# Antibody Fv mutations against an Acidithiobacillus heavy-metal-associated domain

A loop cysteine, just ahead of a helix bearing a second cysteine, marks the site on this target, a heavy-metal-associated domain-containing protein from Acidithiobacillus. All structures and binding effects described here are computed, not measured.

Target sequence: MVHAASATSIFKVPSMSCGDKACETAIYIALHRMPGVEHIRIDDMKRTVTVTYDSKKMSAPVLLRTFQRIGYPASLVHG

Starting Fv: VH: DVQLKQSGPGLVQPSQSLSITCTVSGFSLSTSVIHWVRQSPGKGLEWLGVILPAGMTLYNAAFISRLTISKDNSKSQVFFKMNSLQANDTGIYYCGRTENRSGIAYWGQGTSVTVSS VL: DIQMTQTTSSLSASLGDRVTISCRASQDIYGRLNWYQQKPDGTVKLLIYYASNLASGVPSRFSGSGSGTDYSLTISNLEQEDIATYFCQQGEGLPLTFGGGTKLEIK

Computed backbone of the complex, before any changes:
Amino acid sequence: MVHAASATSIFKVPSMSCGDKACETAIYIALHRMPGVEHIRIDDMKRTVTVTYDSKKMSAPVLLRTFQRIGYPASLVHG
Amino acid sequence: DVQLKQSGPGLVQPSQSLSITCTVSGFSLSTSVIHWVRQSPGKGLEWLGVILPAGMTLYNAAFISRLTISKDNSKSQVFFKMNSLQANDTGIYYCGRTENRSGIAYWGQGTSVTVSS
Amino acid sequence: DIQMTQTTSSLSASLGDRVTISCRASQDIYGRLNWYQQKPDGTVKLLIYYASNLASGVPSRFSGSGSGTDYSLTISNLEQEDIATYFCQQGEGLPLTFGGGTKLEIK
Repeated sequence: MVHAASATSIFKVPSMSCGDKACETAIYIALHRMPGVEHIRIDDMKRTVTVTYDSKKMSAPVLLRTFQRIGYPASLVHG
Repeated sequence: DVQLKQSGPGLVQPSQSLSITCTVSGFSLSTSVIHWVRQSPGKGLEWLGVILPAGMTLYNAAFISRLTISKDNSKSQVFFKMNSLQANDTGIYYCGRTENRSGIAYWGQGTSVTVSS
Repeated sequence: DIQMTQTTSSLSASLGDRVTISCRASQDIYGRLNWYQQKPDGTVKLLIYYASNLASGVPSRFSGSGSGTDYSLTISNLEQEDIATYFCQQGEGLPLTFGGGTKLEIK
């Protein structure tokens, strides 16, 4: 039924400054290739990124380090 | 106070490489998104690619085989190199910076490039 | 690729006129539409971002509107300095793409 190991984290990304598909594409590519990432929602108006992932393979701290590595430092707001 | 200054005129010989340096001031290149756009008589304005704060690049697929964008944050310089230029690459080449949620807010002055036969 | 169409390639108007320039996208771009002014000397300036937001330093006689696939730029009280070519550009998809431009002349 429901994937018991799935987790959802919401990140605030204040430096999402490009405001168009270029920033969204870069963030999507970087996260989508990470193990366990299942779904990515980007809201550039709110400057938030919502990630659903397999908690056995991925975690919010790892995702935060990934945001930092690609030049879009983030903070965890939920999950 | 934000400026993007581009190097002078480009090459004029076919099949050679084009190199343009975009020198920026009034902002930190290490936190900035820099686009490259050209304007040609045949195709109007074309987006060529972008370099992101940490150095990741995205290219227009039509140019990816011959285009390299790079930067040196400490020198506040973005480098554009395109190989194998032909006559239809003639045009004006721009670097530009986004600032807000959308749009290239600050543009360089343009580099006029003529590829003659 | 998302195609951007400006059906009017050139436009003549008188000082003081209200001018509207149209731009159509080949698919919904969700308001991710920017307008640029290119002066005859090649200088390019952002006028409007995200369909309707006035960019910093741009006179209030410029405004943008639209949604979905249909967008427009309006210049009220046309001035001599408004002689330029106006381009729309979508930010919804890569590659970023531009309209063909509308050259505005003062008669």

Antibody residues carry H: or L: for the heavy or light chain, and target residues have no prefix. Numbering is sequential along each chain. Initially, H:Val33 and H:Thr98 rest against the loop cysteine, Cys18, while CDR-H2 and CDR-L3 cover the adjoining helix. Each candidate is compared with the baseline, the best design so far.

## L:Glu92Asp/Gly93Gln/Leu94Tyr

These mutations are a predicted setback. In the baseline, L:Leu94 lies against Lys21, Ala22 and Thr25, while L:Glu92 and L:Gly93 only graze Lys21. The candidate has no reliable pose. Tyrosine may be too bulky beside the helix, though its effect is not isolated. The starting design stays.

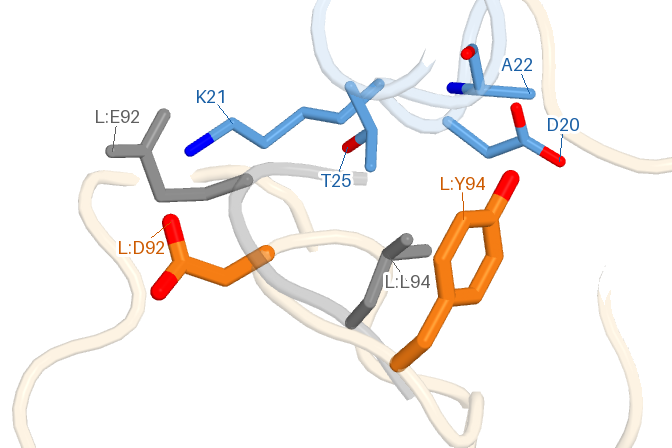
L:Leu94Tyr and L:Glu92Asp near Asp20, Lys21, Ala22 and Thr25, with old side chains gray, new ones orange and target residues blue. Throughout, dashed lines are the polar contacts of just the one model drawn; only those that persist from model to model count as bonds in the text.

## H:Met56Asp

After this mutation, the Fv is predicted to hold the target more loosely than the baseline does. Methionine covers the nonpolar side chains of Ala26 and Ile29. No dependable pose emerges with aspartate, whose short, charged side chain probably suits this patch poorly. Methionine is retained.

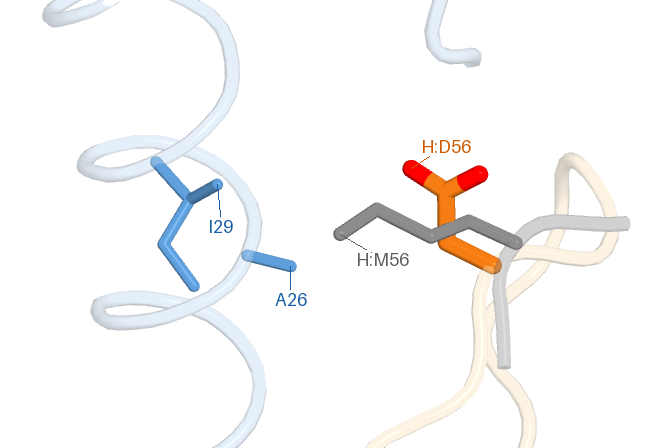
H:Met56Asp beside Ala26 and Ile29.

## H:Leu52Met

Predicted affinity improves with this mutation. Leucine contacts Ala26, whereas methionine also reaches Cys23 and Tyr72. Its longer, unbranched side chain appears to fit further into this hydrophobic surface. The candidate becomes the baseline.

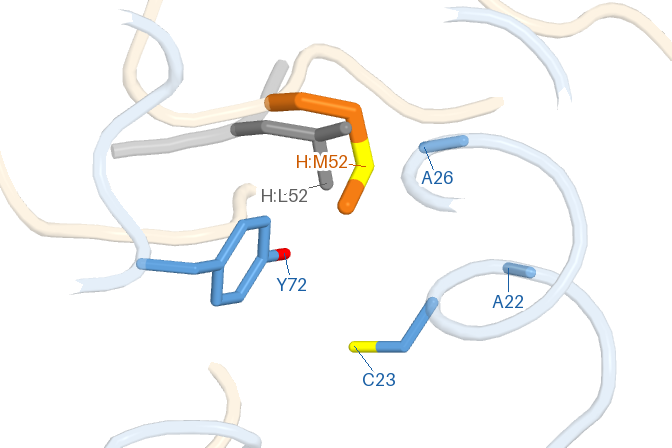
H:Leu52Met with Ala22, Cys23, Ala26 and Tyr72.

## H:Ala54Leu/Asn100Trp/Arg101Tyr

The computed result is a large setback. In the baseline, H:Ala54 touches Ile70, H:Asn100 skims Ser15 through Ser17 and Arg47, and H:Arg101 forms a backbone hydrogen bond with Ser17. The candidate cannot be placed with confidence. Crowding by leucine or tryptophan is plausible, and the set is dropped.

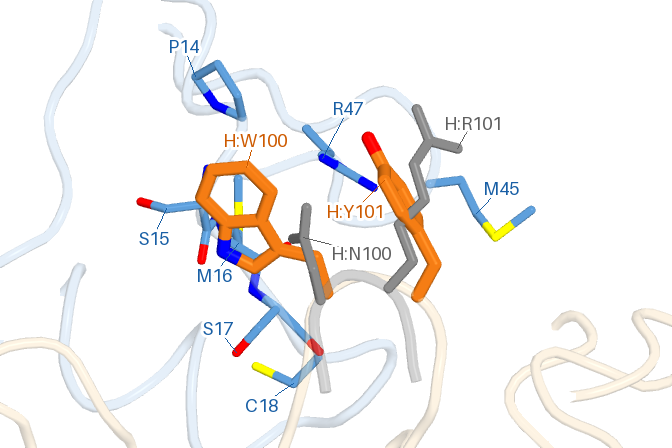
H:Arg101Tyr and H:Asn100Trp laid onto the earlier design's pose, near Pro14 through Cys18, Met45 and Arg47.

## H:Met52Pro/Glu99Asp and L:Leu94His

With these mutations, modelled binding is far looser. They replace the methionine that reaches Cys23, Ala26 and Tyr72 and the leucine against the helix, while H:Glu99 has only a glancing contact with Ser17 to lose. Without a trustworthy pose, lost hydrophobic packing remains an inference. The baseline stands.

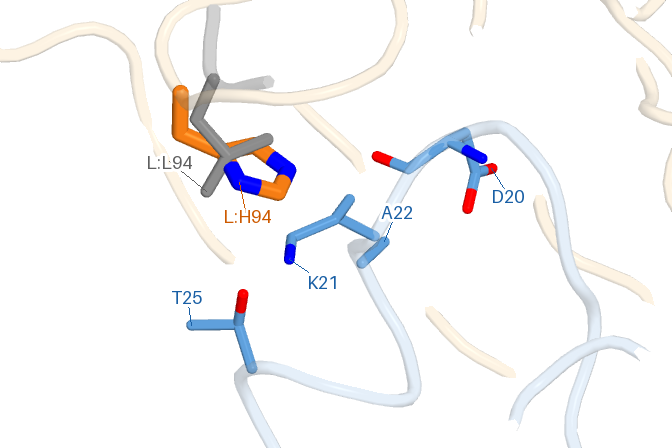
L:Leu94His beside Asp20, Lys21, Ala22 and Thr25.

## H:Arg101Tyr

Expected affinity is essentially unchanged. Arginine bonds to the Ser17 backbone but brings its positive charge close to Arg47. Tyrosine instead leans on Arg47 and lacks that bond, while H:Pro53 gains contact with Gly71. The gains and the loss may cancel, and the mutation is not kept.

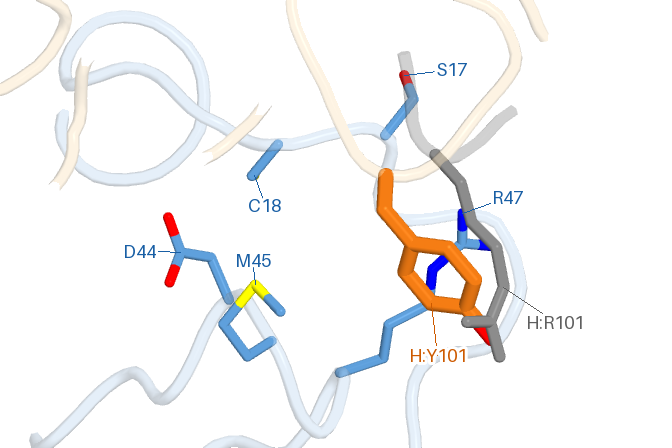
H:Arg101Tyr with Ser17, Cys18, Asp44, Met45 and Arg47.

## H:Ala54Gly/Glu99Gln/Ile104Arg

This set is a predicted improvement. H:Gly54 trades alanine's packing against Ile70 for a backbone hydrogen bond, perhaps because glycine allows a closer approach. H:Gln99 still only grazes Ser17, and neither residue at H:104 has a stable target contact.

Elsewhere, H:Pro53 meets Gly71 and H:Asn100 bonds to the Ser17 backbone, while L:Arg32 loses its salt bridge with Asp44. No mutation can be credited alone, and all three carry forward.

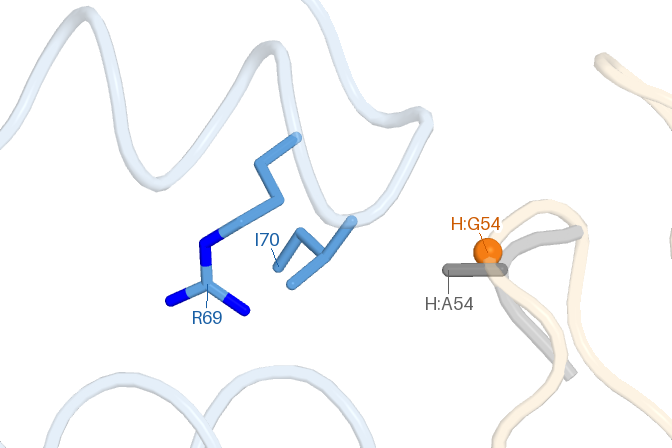
H:Ala54Gly beside Arg69 and Ile70.

## H:Thr57Val/Asn100Ile and L:Gly93Asp

After these mutations, the Fv is expected to grip more tightly. H:Ile100 keeps the backbone bond to Ser17 and adds packing against Cys18 and Gly19, suggesting that a nonpolar side chain suits this loop. H:Val57 makes no lasting target contact, and L:Asp93 merely brushes Lys21, like the residues they replace. H:Met52 gains Ala22, and L:Arg32 loses its salt bridge with Glu24. The whole set enters the baseline.

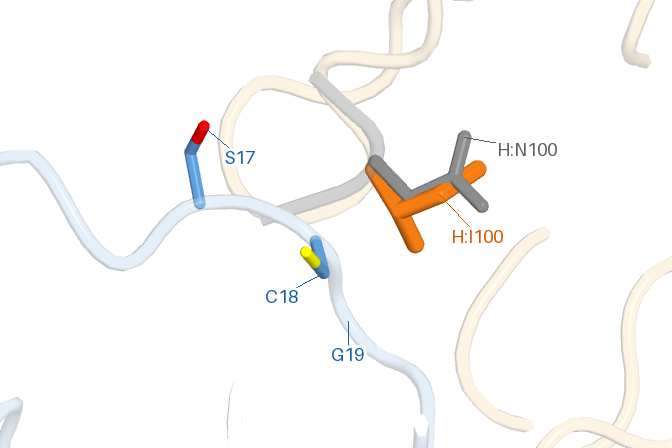
H:Asn100Ile with Ser17, Cys18 and Gly19.

## H:Leu58Phe/Gln99Tyr and L:Leu94Tyr

Computed affinity falls sharply. H:Phe58 contacts Thr25 and Ile29 instead of Ala22 and Thr25, L:Tyr94 exchanges leucine's packing for a hydrogen bond to Thr25, and H:Tyr99 has no persistent partner.

The pose shifts, separating H:Val33 from Cys18 and H:Met52 from Cys23 and Tyr72. New contacts with Gly71, Glu24 and Asp44 apparently fail to compensate. The aromatic rings may displace the Fv along the helix, and the candidate is discarded.

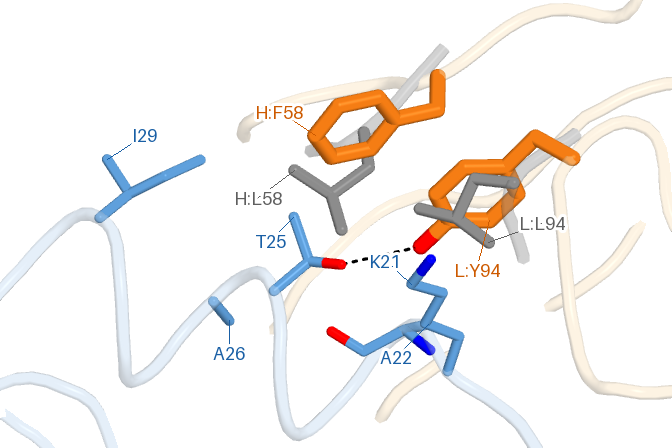
L:Leu94Tyr and H:Leu58Phe near Lys21, Ala22, Thr25, Ala26 and Ile29.

## H:Ile100Asn/Arg104Ile and L:Gly31Lys

The prediction here is a setback. Asparagine at H:100 only skims Ser17, giving up isoleucine's backbone bond and its packing against Cys18 and Gly19. The other positions have no stable target contact before or after, so H:100 is the likeliest cause, though unproven. The baseline is retained.

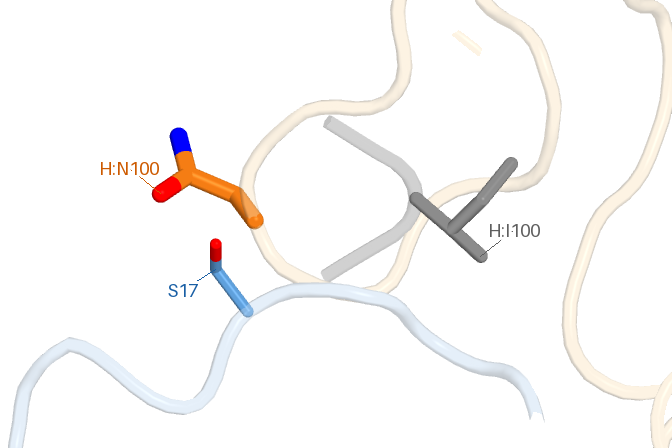
H:Ile100Asn beside Ser17, with the old binder laid onto the new pose.

## H:Thr98Ile/Arg101Tyr and L:Leu96Tyr

Following these mutations, the modelled hold is looser. H:Ile98 loses threonine's faint contact with Ser17 and Cys18. H:Tyr101 keeps the Ser17 bond and gains Gly19 and Asp44, but gives up Arg47 packing and a hydrogen bond to the Met45 backbone. Where leucine simply touches Asp20, L:Tyr96 adds hydrogen bonds to Asp20 and the backbone of Lys21 and Ala22.

Losses elsewhere may outweigh these additions: H:Val33 leaves Cys18, H:Met52 leaves Ala22, and H:Ile100 loses its Ser17 bond. None of the mutations is kept.

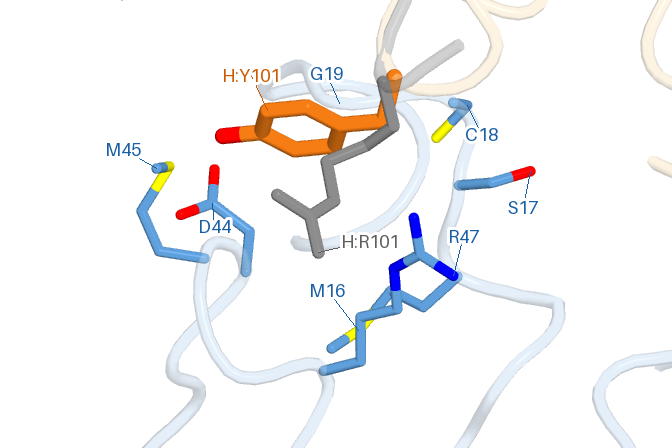
H:Arg101Tyr with Met16 through Gly19, Asp44, Met45 and Arg47.

## H:Gly54Trp and L:Leu96Asn

Predicted affinity is greatly reduced. In the baseline, H:Gly54 bonds to the Ile70 backbone and L:Leu96 rests on Asp20. The candidate yields no reliable pose. Tryptophan probably lacks room where the backbones meet, although asparagine may also contribute. Both are dropped.

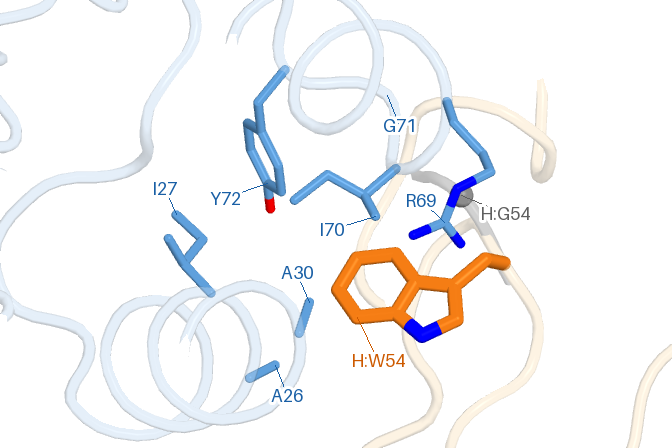
H:Gly54Trp near Ala26, Ile27, Ala30 and Arg69 through Tyr72.

## H:Arg101Leu and L:Asn53Arg

This pair is a computed improvement. H:Leu101 preserves the Ser17 backbone bond and packing, and trades arginine's contacts with Met45 and Arg47 for Gly19 and Asp44. Removing a positive charge beside Arg47 plausibly helps, though tyrosine alone at this position brings no gain in an earlier baseline. L:Arg53 newly grazes Met45, while H:Met52 loses Ala22 and L:Tyr50 loses Gly19. Both mutations carry forward, their contributions unresolved.

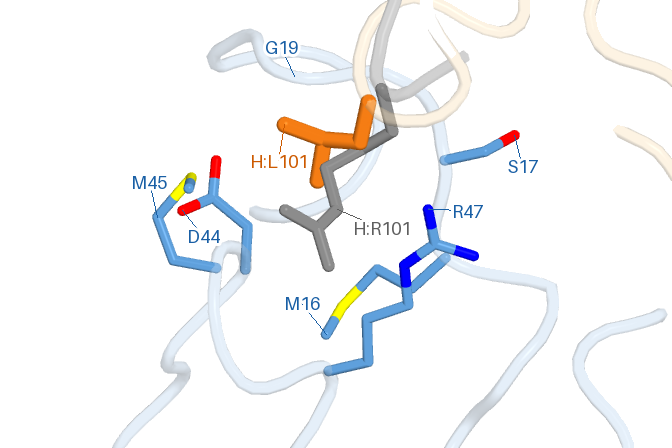
H:Arg101Leu with Met16, Ser17, Gly19, Asp44, Met45 and Arg47.

## H:Gln99Ala/Ser102Asn

After this pair, the Fv is predicted to bind more tightly. Serine at H:102 only brushes Ser17 and Arg47, whereas asparagine hydrogen-bonds to Arg47, possibly through the longer reach of its amide. H:Ala99 remains marginal to Ser17, and H:Met52 regains Ala22. The new bond is a plausible contributor, and both mutations are adopted.

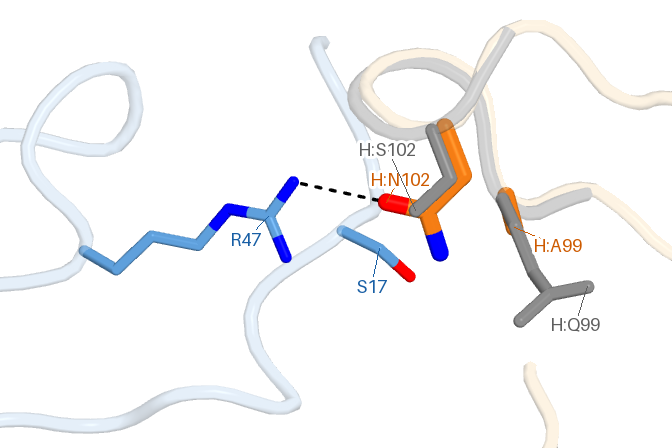
H:Ser102Asn and H:Gln99Ala beside Ser17 and Arg47.

## H:Gly54Ser/Leu58Met/Leu101Tyr

Expected affinity drops steeply. H:Ser54 touches Ile70 without glycine's backbone bond, and H:Met58 keeps leucine's contacts with Ala22 and Thr25. H:Tyr101 adds Met45 packing and hydrogen bonds with Asp44 and Arg47, and H:His35 bonds to Asp20. However, H:Met52 loses Cys23 and Tyr72, and L:Leu94 loses Thr25. The polar gains seem not to repay the disturbed CDR-H2 fit, and the baseline stays.

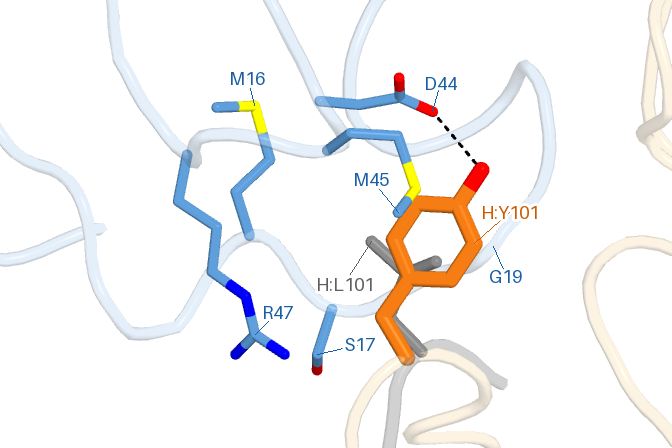
H:Leu101Tyr with Met16, Ser17, Gly19, Asp44, Met45 and Arg47.

## Final design

The best design carries H:Leu52Met/Ala54Gly/Thr57Val/Glu99Ala/Asn100Ile/Arg101Leu/Ser102Asn/Ile104Arg and L:Asn53Arg/Gly93Asp. It is predicted to bind far better than the starting Fv, with a confidently modelled interface.

Final Fv: VH: DVQLKQSGPGLVQPSQSLSITCTVSGFSLSTSVIHWVRQSPGKGLEWLGVIMPGGMVLYNAAFISRLTISKDNSKSQVFFKMNSLQANDTGIYYCGRTAILNGRAYWGQGTSVTVSS VL: DIQMTQTTSSLSASLGDRVTISCRASQDIYGRLNWYQQKPDGTVKLLIYYASRLASGVPSRFSGSGSGTDYSLTISNLEQEDIATYFCQQGEDLPLTFGGGTKLEIK

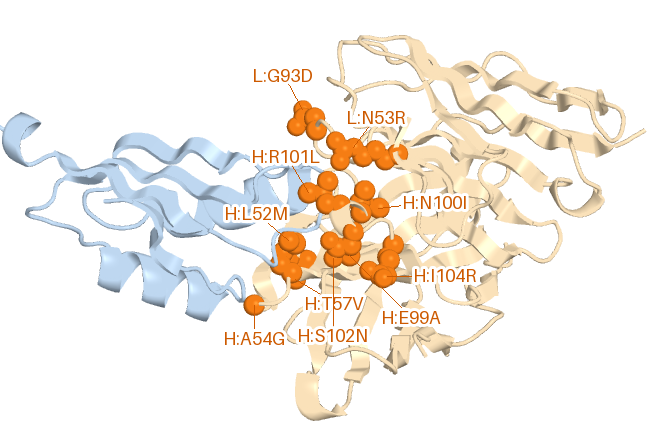
The final complex, with the target pale blue, the binder pale orange and side chains that differ from the start as orange spheres.

## What the target favors

Along the target helix, the predictions favor aliphatic side chains: H:Met52 reaching Cys23 and Tyr72, H:Met56 over Ala26 and Ile29, and H:Leu58 and L:Leu94 around Thr25. Glycine at H:54 suits backbone pairing with Ile70.

At the cysteine loop, they favor H:Val33 and H:Ile100 against Cys18, with H:Ile100 and H:Leu101 bonding to the Ser17 backbone. Polar partners complete the interface: H:Asn102 with Arg47, L:Arg32 with Asp44, and L:Gly91 with the Lys21 backbone. Only the preferences at H:52 and H:56 rest on isolated mutations.

The predictions disfavor aspartate at H:56 and combinations that enlarge H:54 or put a ring at L:94. They also argue against gaining hydrogen bonds at the expense of packing around Cys18, Cys23 and Tyr72.